# Reading the interface of a minibinder with a Helicobacter Knr4/Smi1-like protein

The target is a Knr4/Smi1-like domain-containing protein from Helicobacter: MKLPKDFEDYCEAYGNFNENGLEIFGTLKSQATDKLPAFQAATKLYSQHYDLEENEIVIYYDDYLNAVVVLNEEGEMFNVDLEDRQKIATSFKEWFLTKCEEFEIKEIKEF

The starting design is a 65-residue minibinder: NLQYLPYDPEAERIFEEMKEEAQREYEEFKREVEEKGAKGPDKRLENFYKDLVKRVIRDYAENFQ

This is the structural model for those sequences.
């Protein structure tokens, strides 16, 4: 799968965002170049439970919806639960900024 | 460069084993919940699996530190 550029930039800027209760899968730590990134691990695990498409990665779990949030090669994002899927954003960056506002993240690195 | 990870068969094997163990753990918890009368989608099952995923990812990352 080819990653959308904004998601690649996110992983470079943050690694694995975890602030103020907002946890977004990315890479593991700064040494993750030799390891399975967290977003790939999450995708492999959640694909055993949710009906995901081959070109989708899991970048977040939404506790209120009991749904995974996925990103595809085209940069589109969906909520996927056990019954339905719903498109929620046209890009990772759009989604990320919306979540940061929702979780009251005060400082956001440029990416 | 996060889209390039060197192929590491030992790391892949370790993760696959952890994934299979997590699935067995989930199936056992699901069985217990269903024996107590739960049917269909259940928030306890979803929360359990989500917490299991977070644990597996953390434990996997620690194997490579």
């Amino acid at each position: 799968m080819k990653l959308p550029k904004d998601f690649e930039d996110y992983c470079e800027a943050y690694g694995n965002f975890n602030e103020n209760g907002l946890e977004i899968f990315g890479t593991l730590k700064s040494q993750a170049t030799d390891k399975l990134p967290a977003f790939q691990a999450a995708t492999k695990l959640y694909s055993q439970h949710y009906d995901l498409e081959e070109n989708e990665i899991v970048i977040y779990y939404d506790d209120y919806l009991n749904a995974v949030v996925v990103l595809n090669e085209e940069g589109e994002m969906f909520n996927v639960d056990l019954e339905d899927r719903q498109k929620i954003a046209t890009s990772f960056k759009e989604w990320f900024l919306t979540k940061c506002e929702e979780f009251e993240i005060k400082e956001i690195k440029e990416f | 460069n996060l889209q390039y990870l060197p192929y590491d068969p030992e790391a892949e094997r370790i993760f696959e084993e952890m994934k299979e163990e997590a699935q067995r753990e989930y199936e056992e918890f699901k069985r217990e919940v269903e024996e107590k009368g739960a049917k269909g989608p259940d928030k306890r099952l979803e929360n359990f699996y989500k917490d299991l995923v977070k644990r597996v990812i953390r434990d996997y990352a620690e194997n490579f530190q």

The site centers on a target helix carrying Ala41, Leu45, Tyr46 and His49. The binder lays two helices against it, while its N-terminal loop lies near target Leu36, Pro37 and Phe39. Every structure and binding outcome here is computed, not measured. Each variant is made from the baseline, the best design so far, and compared with it.

## The central patch and the N-terminal loop

The modeled complex suggests that I57F greatly loosens binding. Binder Ile57, on helix 2, nestles among target Phe25, Ala38, Ala41, Ala42 and Leu45, whereas the Phe57 variant cannot be placed reliably. Both side chains are hydrophobic, so the likely problem is shape: a rigid ring may not fit where a branched chain does.

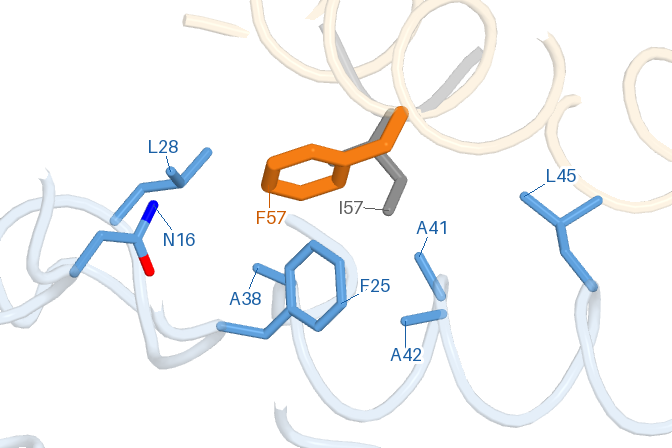
Close-up of I57F near target Phe25, Ala38, Ala42 and Leu45, with the old side chain gray, the new one orange and target residues blue. In every panel, a dashed line is a polar contact in that particular model; the text counts only contacts that most of the models share.

Introduced into the binder, L2Y gives a predicted affinity that is roughly conserved. This loop residue leaves target Phe39 for target Met1, Gln40 and Ile57, and binder Gln23 gains a hydrogen bond to target His49. One set of contacts seems to substitute for another, and the mutation is not kept.

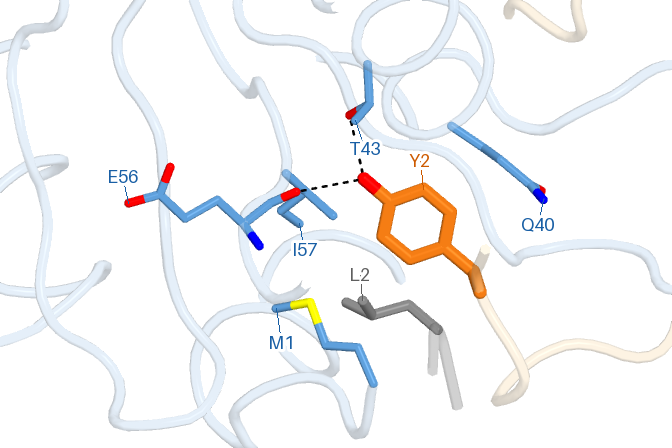
L2Y near target Met1, Gln40 and Ile57, with the old binder laid onto the new pose.

Where Y49N is made, predicted affinity falls steeply. Binder Tyr49, on helix 2, lies against target Leu45, Tyr46 and His49, and hydrogen-bonds to Gln48 and the Leu45 backbone. With asparagine, no dependable complex emerges. A short polar side chain probably cannot cover this largely hydrophobic surface.

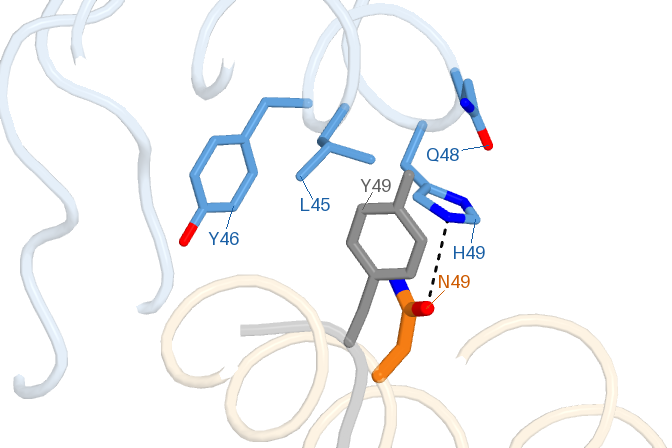
Y49N with target Leu45, Tyr46, Gln48 and His49.

For I57F/Q65L, the computed consequence is a large loss of binding. Binder Gln65, at the C-terminus, only grazes target Lys35 in the baseline, and the variant has no clear binding mode. Since I57F alone does similar damage, leucine at the tail evidently offers no rescue.

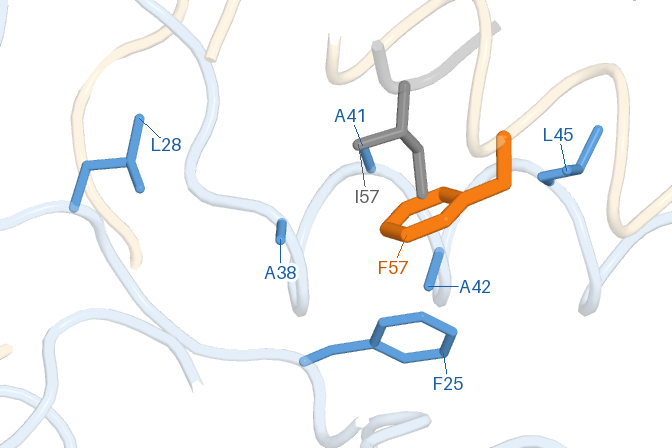
I57F with target Phe25, Leu28, Ala41 and Leu45.

Next to the baseline, the F15Y variant is predicted to bind far worse. Binder Phe15, on helix 1, sits among target Leu36, Ala41, Lys44 and Leu45. Adding just a hydroxyl leaves the binder's placement uncertain, perhaps because a polar group would lose its water there without finding a hydrogen-bond partner.

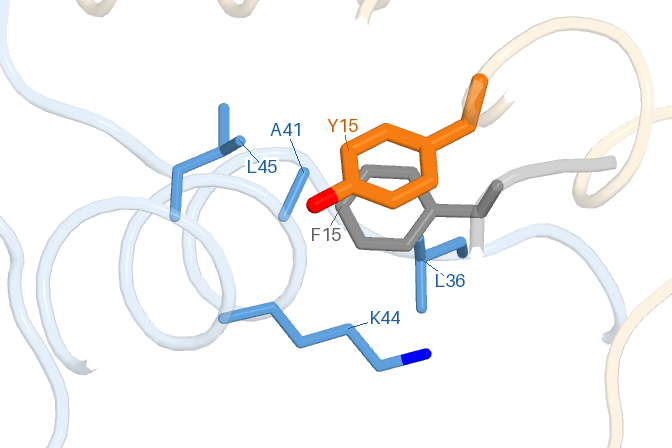
F15Y with target Leu36, Ala41, Lys44 and Leu45.

Modeling suggests that F15E/P41Y loosens binding severely. No convincing complex forms. Binder Pro41, on helix 2, has no lasting target contact, so suspicion falls on the charge placed in Phe15's hydrophobic niche, although the pair does not separate the two effects. The starting design remains the baseline.

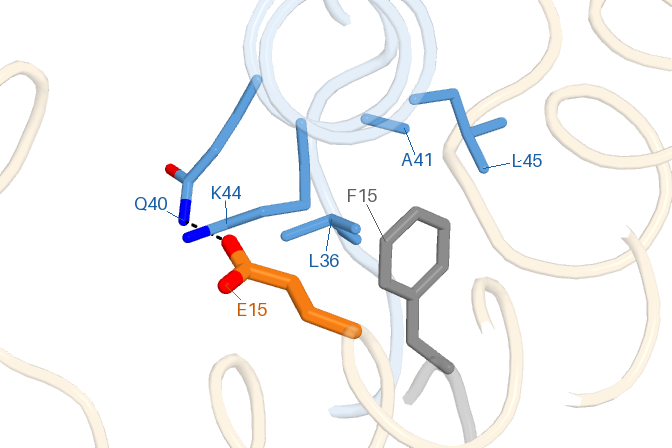
F15E with target Leu36, Gln40, Lys44 and Leu45.

## The polar flank of helix 2, and the loop near target Pro37

Once in the binder, E46Q improves predicted affinity. On helix 2, Glu46 hydrogen-bonds to target His49 and Tyr50. Gln46 instead bonds to the backbone of target Asn66 while staying against Leu82. Binder Asn47 loses its own bond to Asn66, and binder Gln23 gains one to target His49. An amide can donate hydrogen bonds where a carboxylate cannot, which may explain the gain. E46Q joins the baseline.

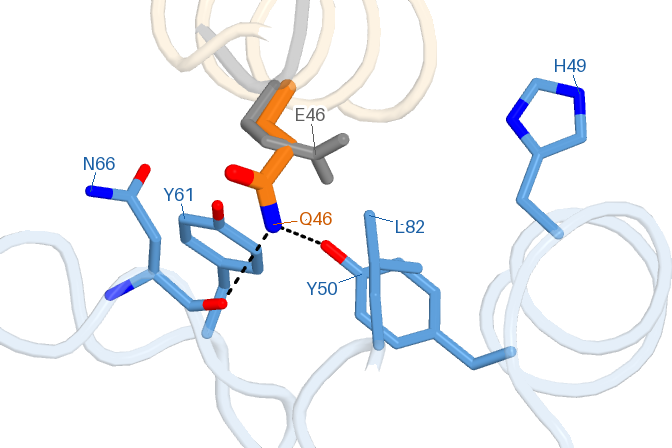
E46Q with target His49, Tyr50, Asn66 and Leu82.

With L5Y, modeled affinity is essentially preserved. In the binder's loop, Leu5 touches target Pro37, while tyrosine spreads across Asp34, Lys35, Leu36 and Pro37. Wider contact brings no evident benefit, so Leu5 stays.

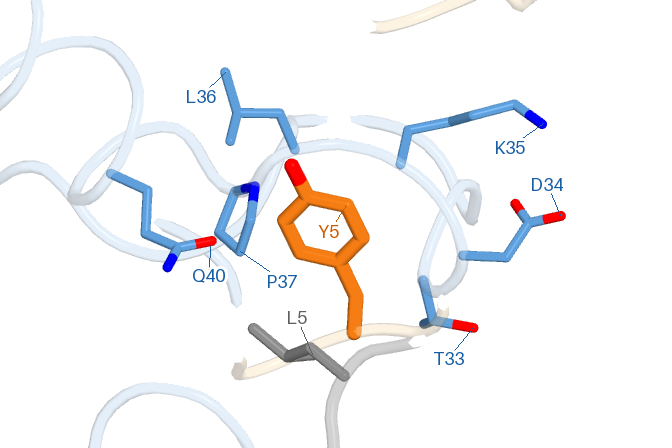
L5Y with target Asp34, Lys35, Leu36 and Pro37.

The predicted effect of K50W on complex formation is a heavy loss. Binder Lys50, on helix 2, rests on target Tyr61 and forms a salt bridge with Asp63. The tryptophan variant finds no trustworthy position, which could reflect the missing charge, the added bulk or both.

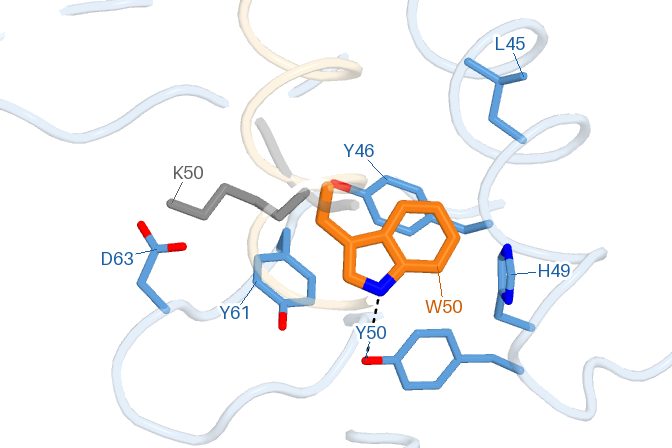
K50W with target Tyr46, Tyr50, Tyr61 and Asp63.

Compared with the baseline, L5M/Y26I is expected to bind much worse. Binder Leu5 meets target Pro37, and Tyr26 on helix 1 leans on target His49, but the variant's contacts cannot be read with confidence. Because position 5 tolerates tyrosine, losing the Tyr26 ring is the likelier cause, though it is not tested alone.

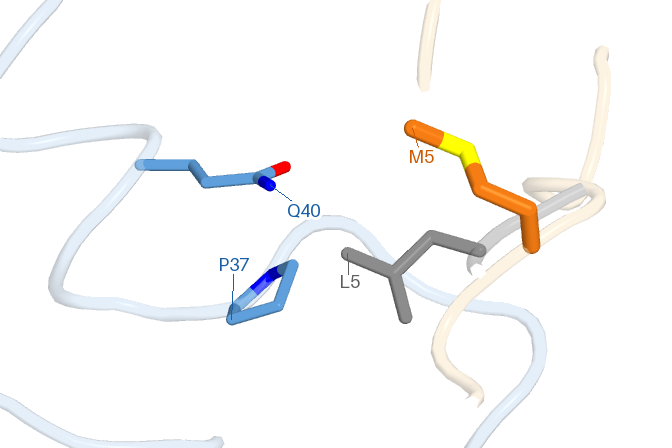
L5M with target Pro37 and Gln40.

## The edges of the site

The modeled complex indicates that Q23E/A61D tightens binding. Binder position 23, on helix 1, keeps its hydrogen bond to target His49. On helix 2, Ala61 touches only target Leu28, whereas Asp61 adds hydrogen bonds to the backbone of Lys29 and Ser30, to the Ser30 side chain and, through its own backbone, to Lys35.

Binder Tyr60 also gains contact with target Leu28 and Lys35, while binder Leu5 and Pro6 release target Pro37 and Asp34. A carboxylate suits a loop offering backbone amides and a hydroxyl, so Asp61 is a plausible contributor, but the credit belongs to the pair. Both are carried forward.

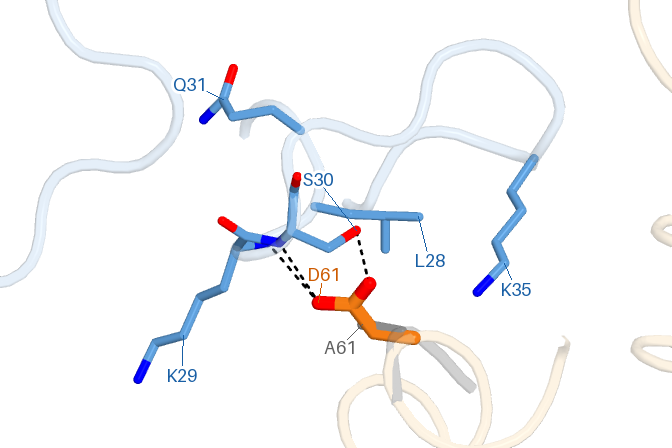
A61D with target Leu28, Lys29, Ser30 and Lys35.

Introducing D42R/N63T gives an improved computed affinity. On helix 2, Asp42 has no stable partner, but Arg42 reaches target Leu82 and forms a salt bridge with Glu83. Binder position 63 makes no persistent contact before or after. A long positive side chain seems to suit this acidic edge, although neither mutation is isolated.

Elsewhere, binder Asp8 gains a salt bridge to target Lys35, and binder Glu23 a hydrogen bond to target Gln48. Links from binder Glu16 to target Lys44 and from the binder's Asp61 backbone to target Lys35 disappear. Both mutations enter the baseline.

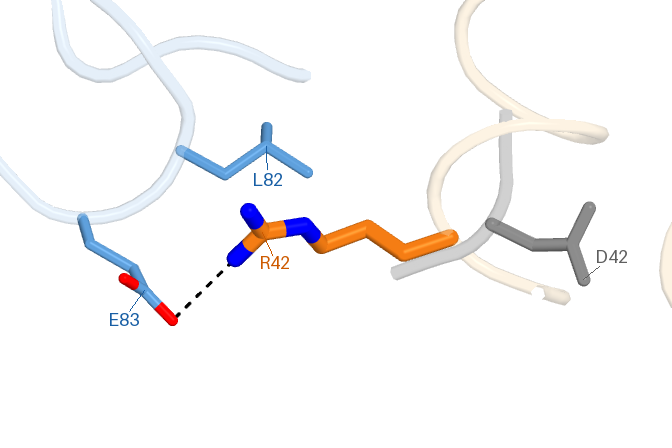
D42R with target Leu82 and Glu83.

## The binder's aromatic side chains and their surroundings

Where F15W/E23Q is made, predicted affinity drops. Binder Trp15 touches the same target residues as Phe15, but Gln23 only brushes target Gln48 and His49, giving up Glu23's hydrogen bonds. In the loop, binder Gln3 loses target Leu3, and binder Tyr7 loses target Asp34 and Lys35. The lost bonds or a shift caused by the larger ring could be responsible.

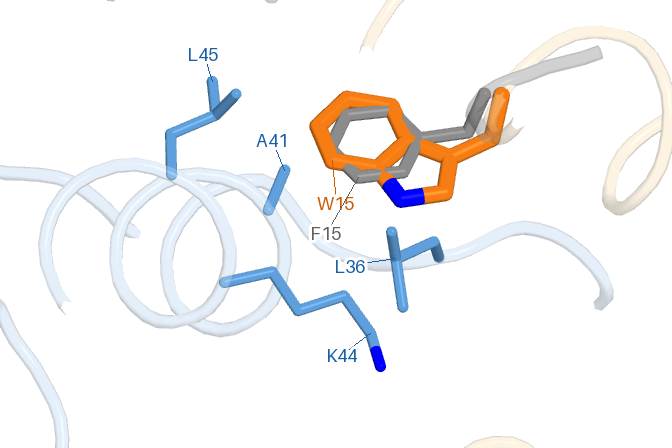
F15W with target Leu36, Ala41, Lys44 and Leu45.

For F15G/D61N, the modeled result is a loss of binding. Binder Gly15 largely vacates the hydrophobic niche, and Asn61 keeps target Leu28 but drops the bonds to Lys29 and Ser30. Binder Leu2 and Gln3 lose contacts too. New ones, from binder Glu12 and Lys19 to target Lys44 and from binder Met18 to target Leu36, apparently do not compensate. Either mutation may be costly.

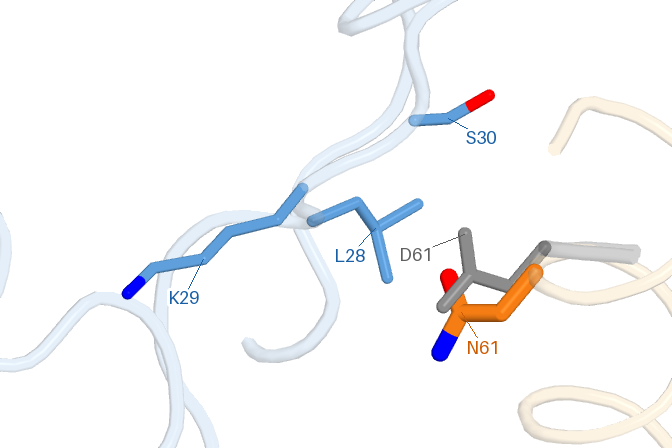
D61N with target Leu28, Lys29 and Ser30.

Beside the baseline, the L2F/Y26P variant is predicted to bind far worse. Binder Leu2 lies against target Leu3, Cys11 and Phe39, and binder Tyr26 against target His49, while the variant yields no credible arrangement. Position 2 accepts a ring in the earlier L2Y, so proline is the stronger suspect: it removes the Tyr26 ring and may distort helix 1.

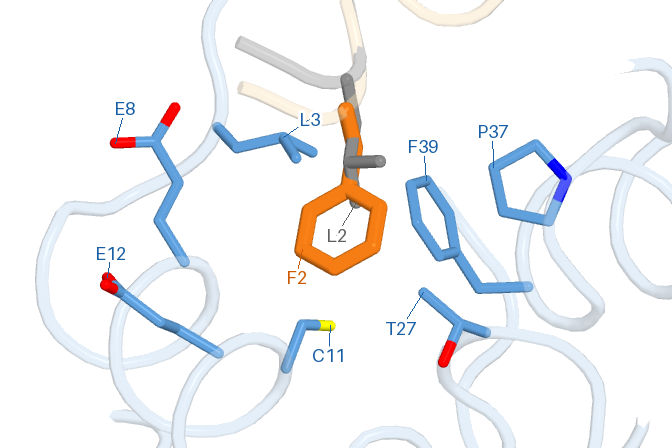
L2F with target Leu3, Cys11 and Phe39.

The model suggests that L5Y/Y49L leaves binding about unchanged. Binder position 5 goes from skimming target Thr33 to no regular contact. Binder Leu49 loses tyrosine's hydrogen bonds but sits against target Tyr46, His49 and Tyr50, and binder Lys19 picks up target Lys44. Set beside Y49N, this implies that hydrophobic coverage matters more here than those bonds. Neither mutation is kept.

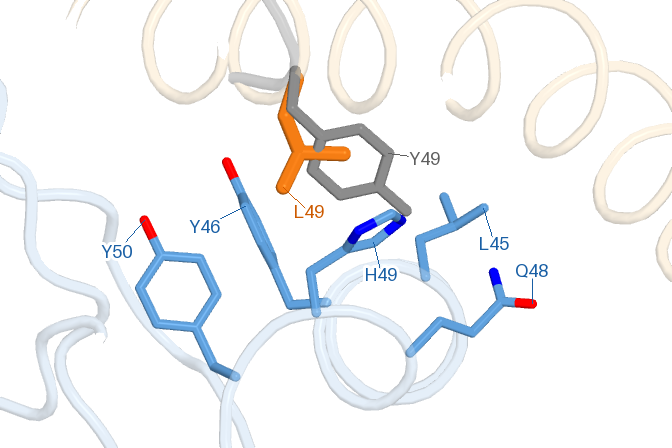
Y49L with target Leu45, Tyr46, His49 and Tyr50.

Placed in the binder, Y7E roughly conserves predicted affinity. Loop residue Tyr7 runs along target Asp34 through Pro37 and hydrogen-bonds to Gln40, while Glu7 makes only a backbone-to-backbone bond with Asp34. Binder Gln3, Asp8 and Tyr60 also lose contacts. The contacts do not explain why this costs so little, and the baseline stands.

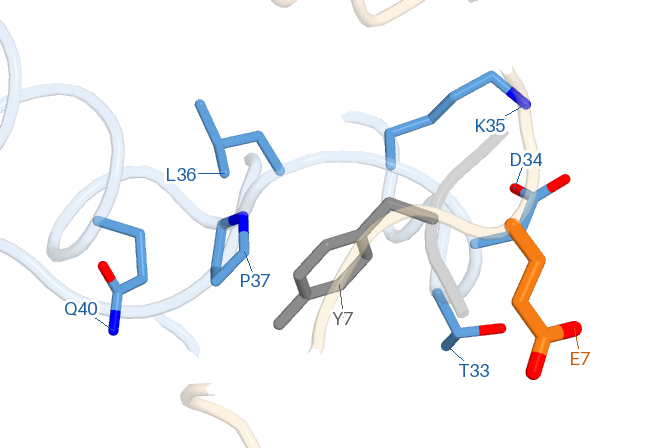
Y7E with target Asp34, Lys35, Pro37 and Gln40.

## The whole interface

The best design carries Q23E/D42R/E46Q/A61D/N63T and is predicted to bind far better than the start, with a confidently modeled interface.

Its sequence is: NLQYLPYDPEAERIFEEMKEEAEREYEEFKREVEEKGAKGPRKRLQNFYKDLVKRVIRDYDETFQ

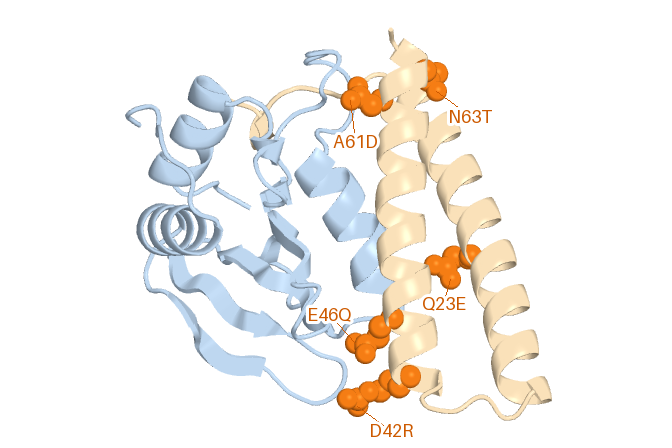
The whole final complex, with the target pale blue, the binder pale orange and side chains that differ from the start as orange spheres.

The predictions favor a hydrophobic center around target Leu45, built from binder Phe15, Tyr49 and Ile57, alongside the untested Val53 and Val56. Position 15 does best with phenylalanine, position 57 prefers isoleucine to a phenyl ring, and position 49 appears to need hydrophobic bulk, from tyrosine or leucine. Binder Lys50 is worth keeping opposite target Asp63, as is, less certainly, binder Tyr26 against target His49.

Around that center, they favor matched polar groups, most clearly glutamine at binder position 46 near target Asn66. Paired mutations also support binder Glu23 by target Gln48 and His49, binder Asp61 by target Lys29 and Ser30, and binder Arg42 by target Glu83. The substitutions tried in the N-terminal loop offer no predicted gain. The changes to avoid are polar groups at position 15, a small polar residue at 49, bulky rings at 50 or 57, and probably proline within helix 1.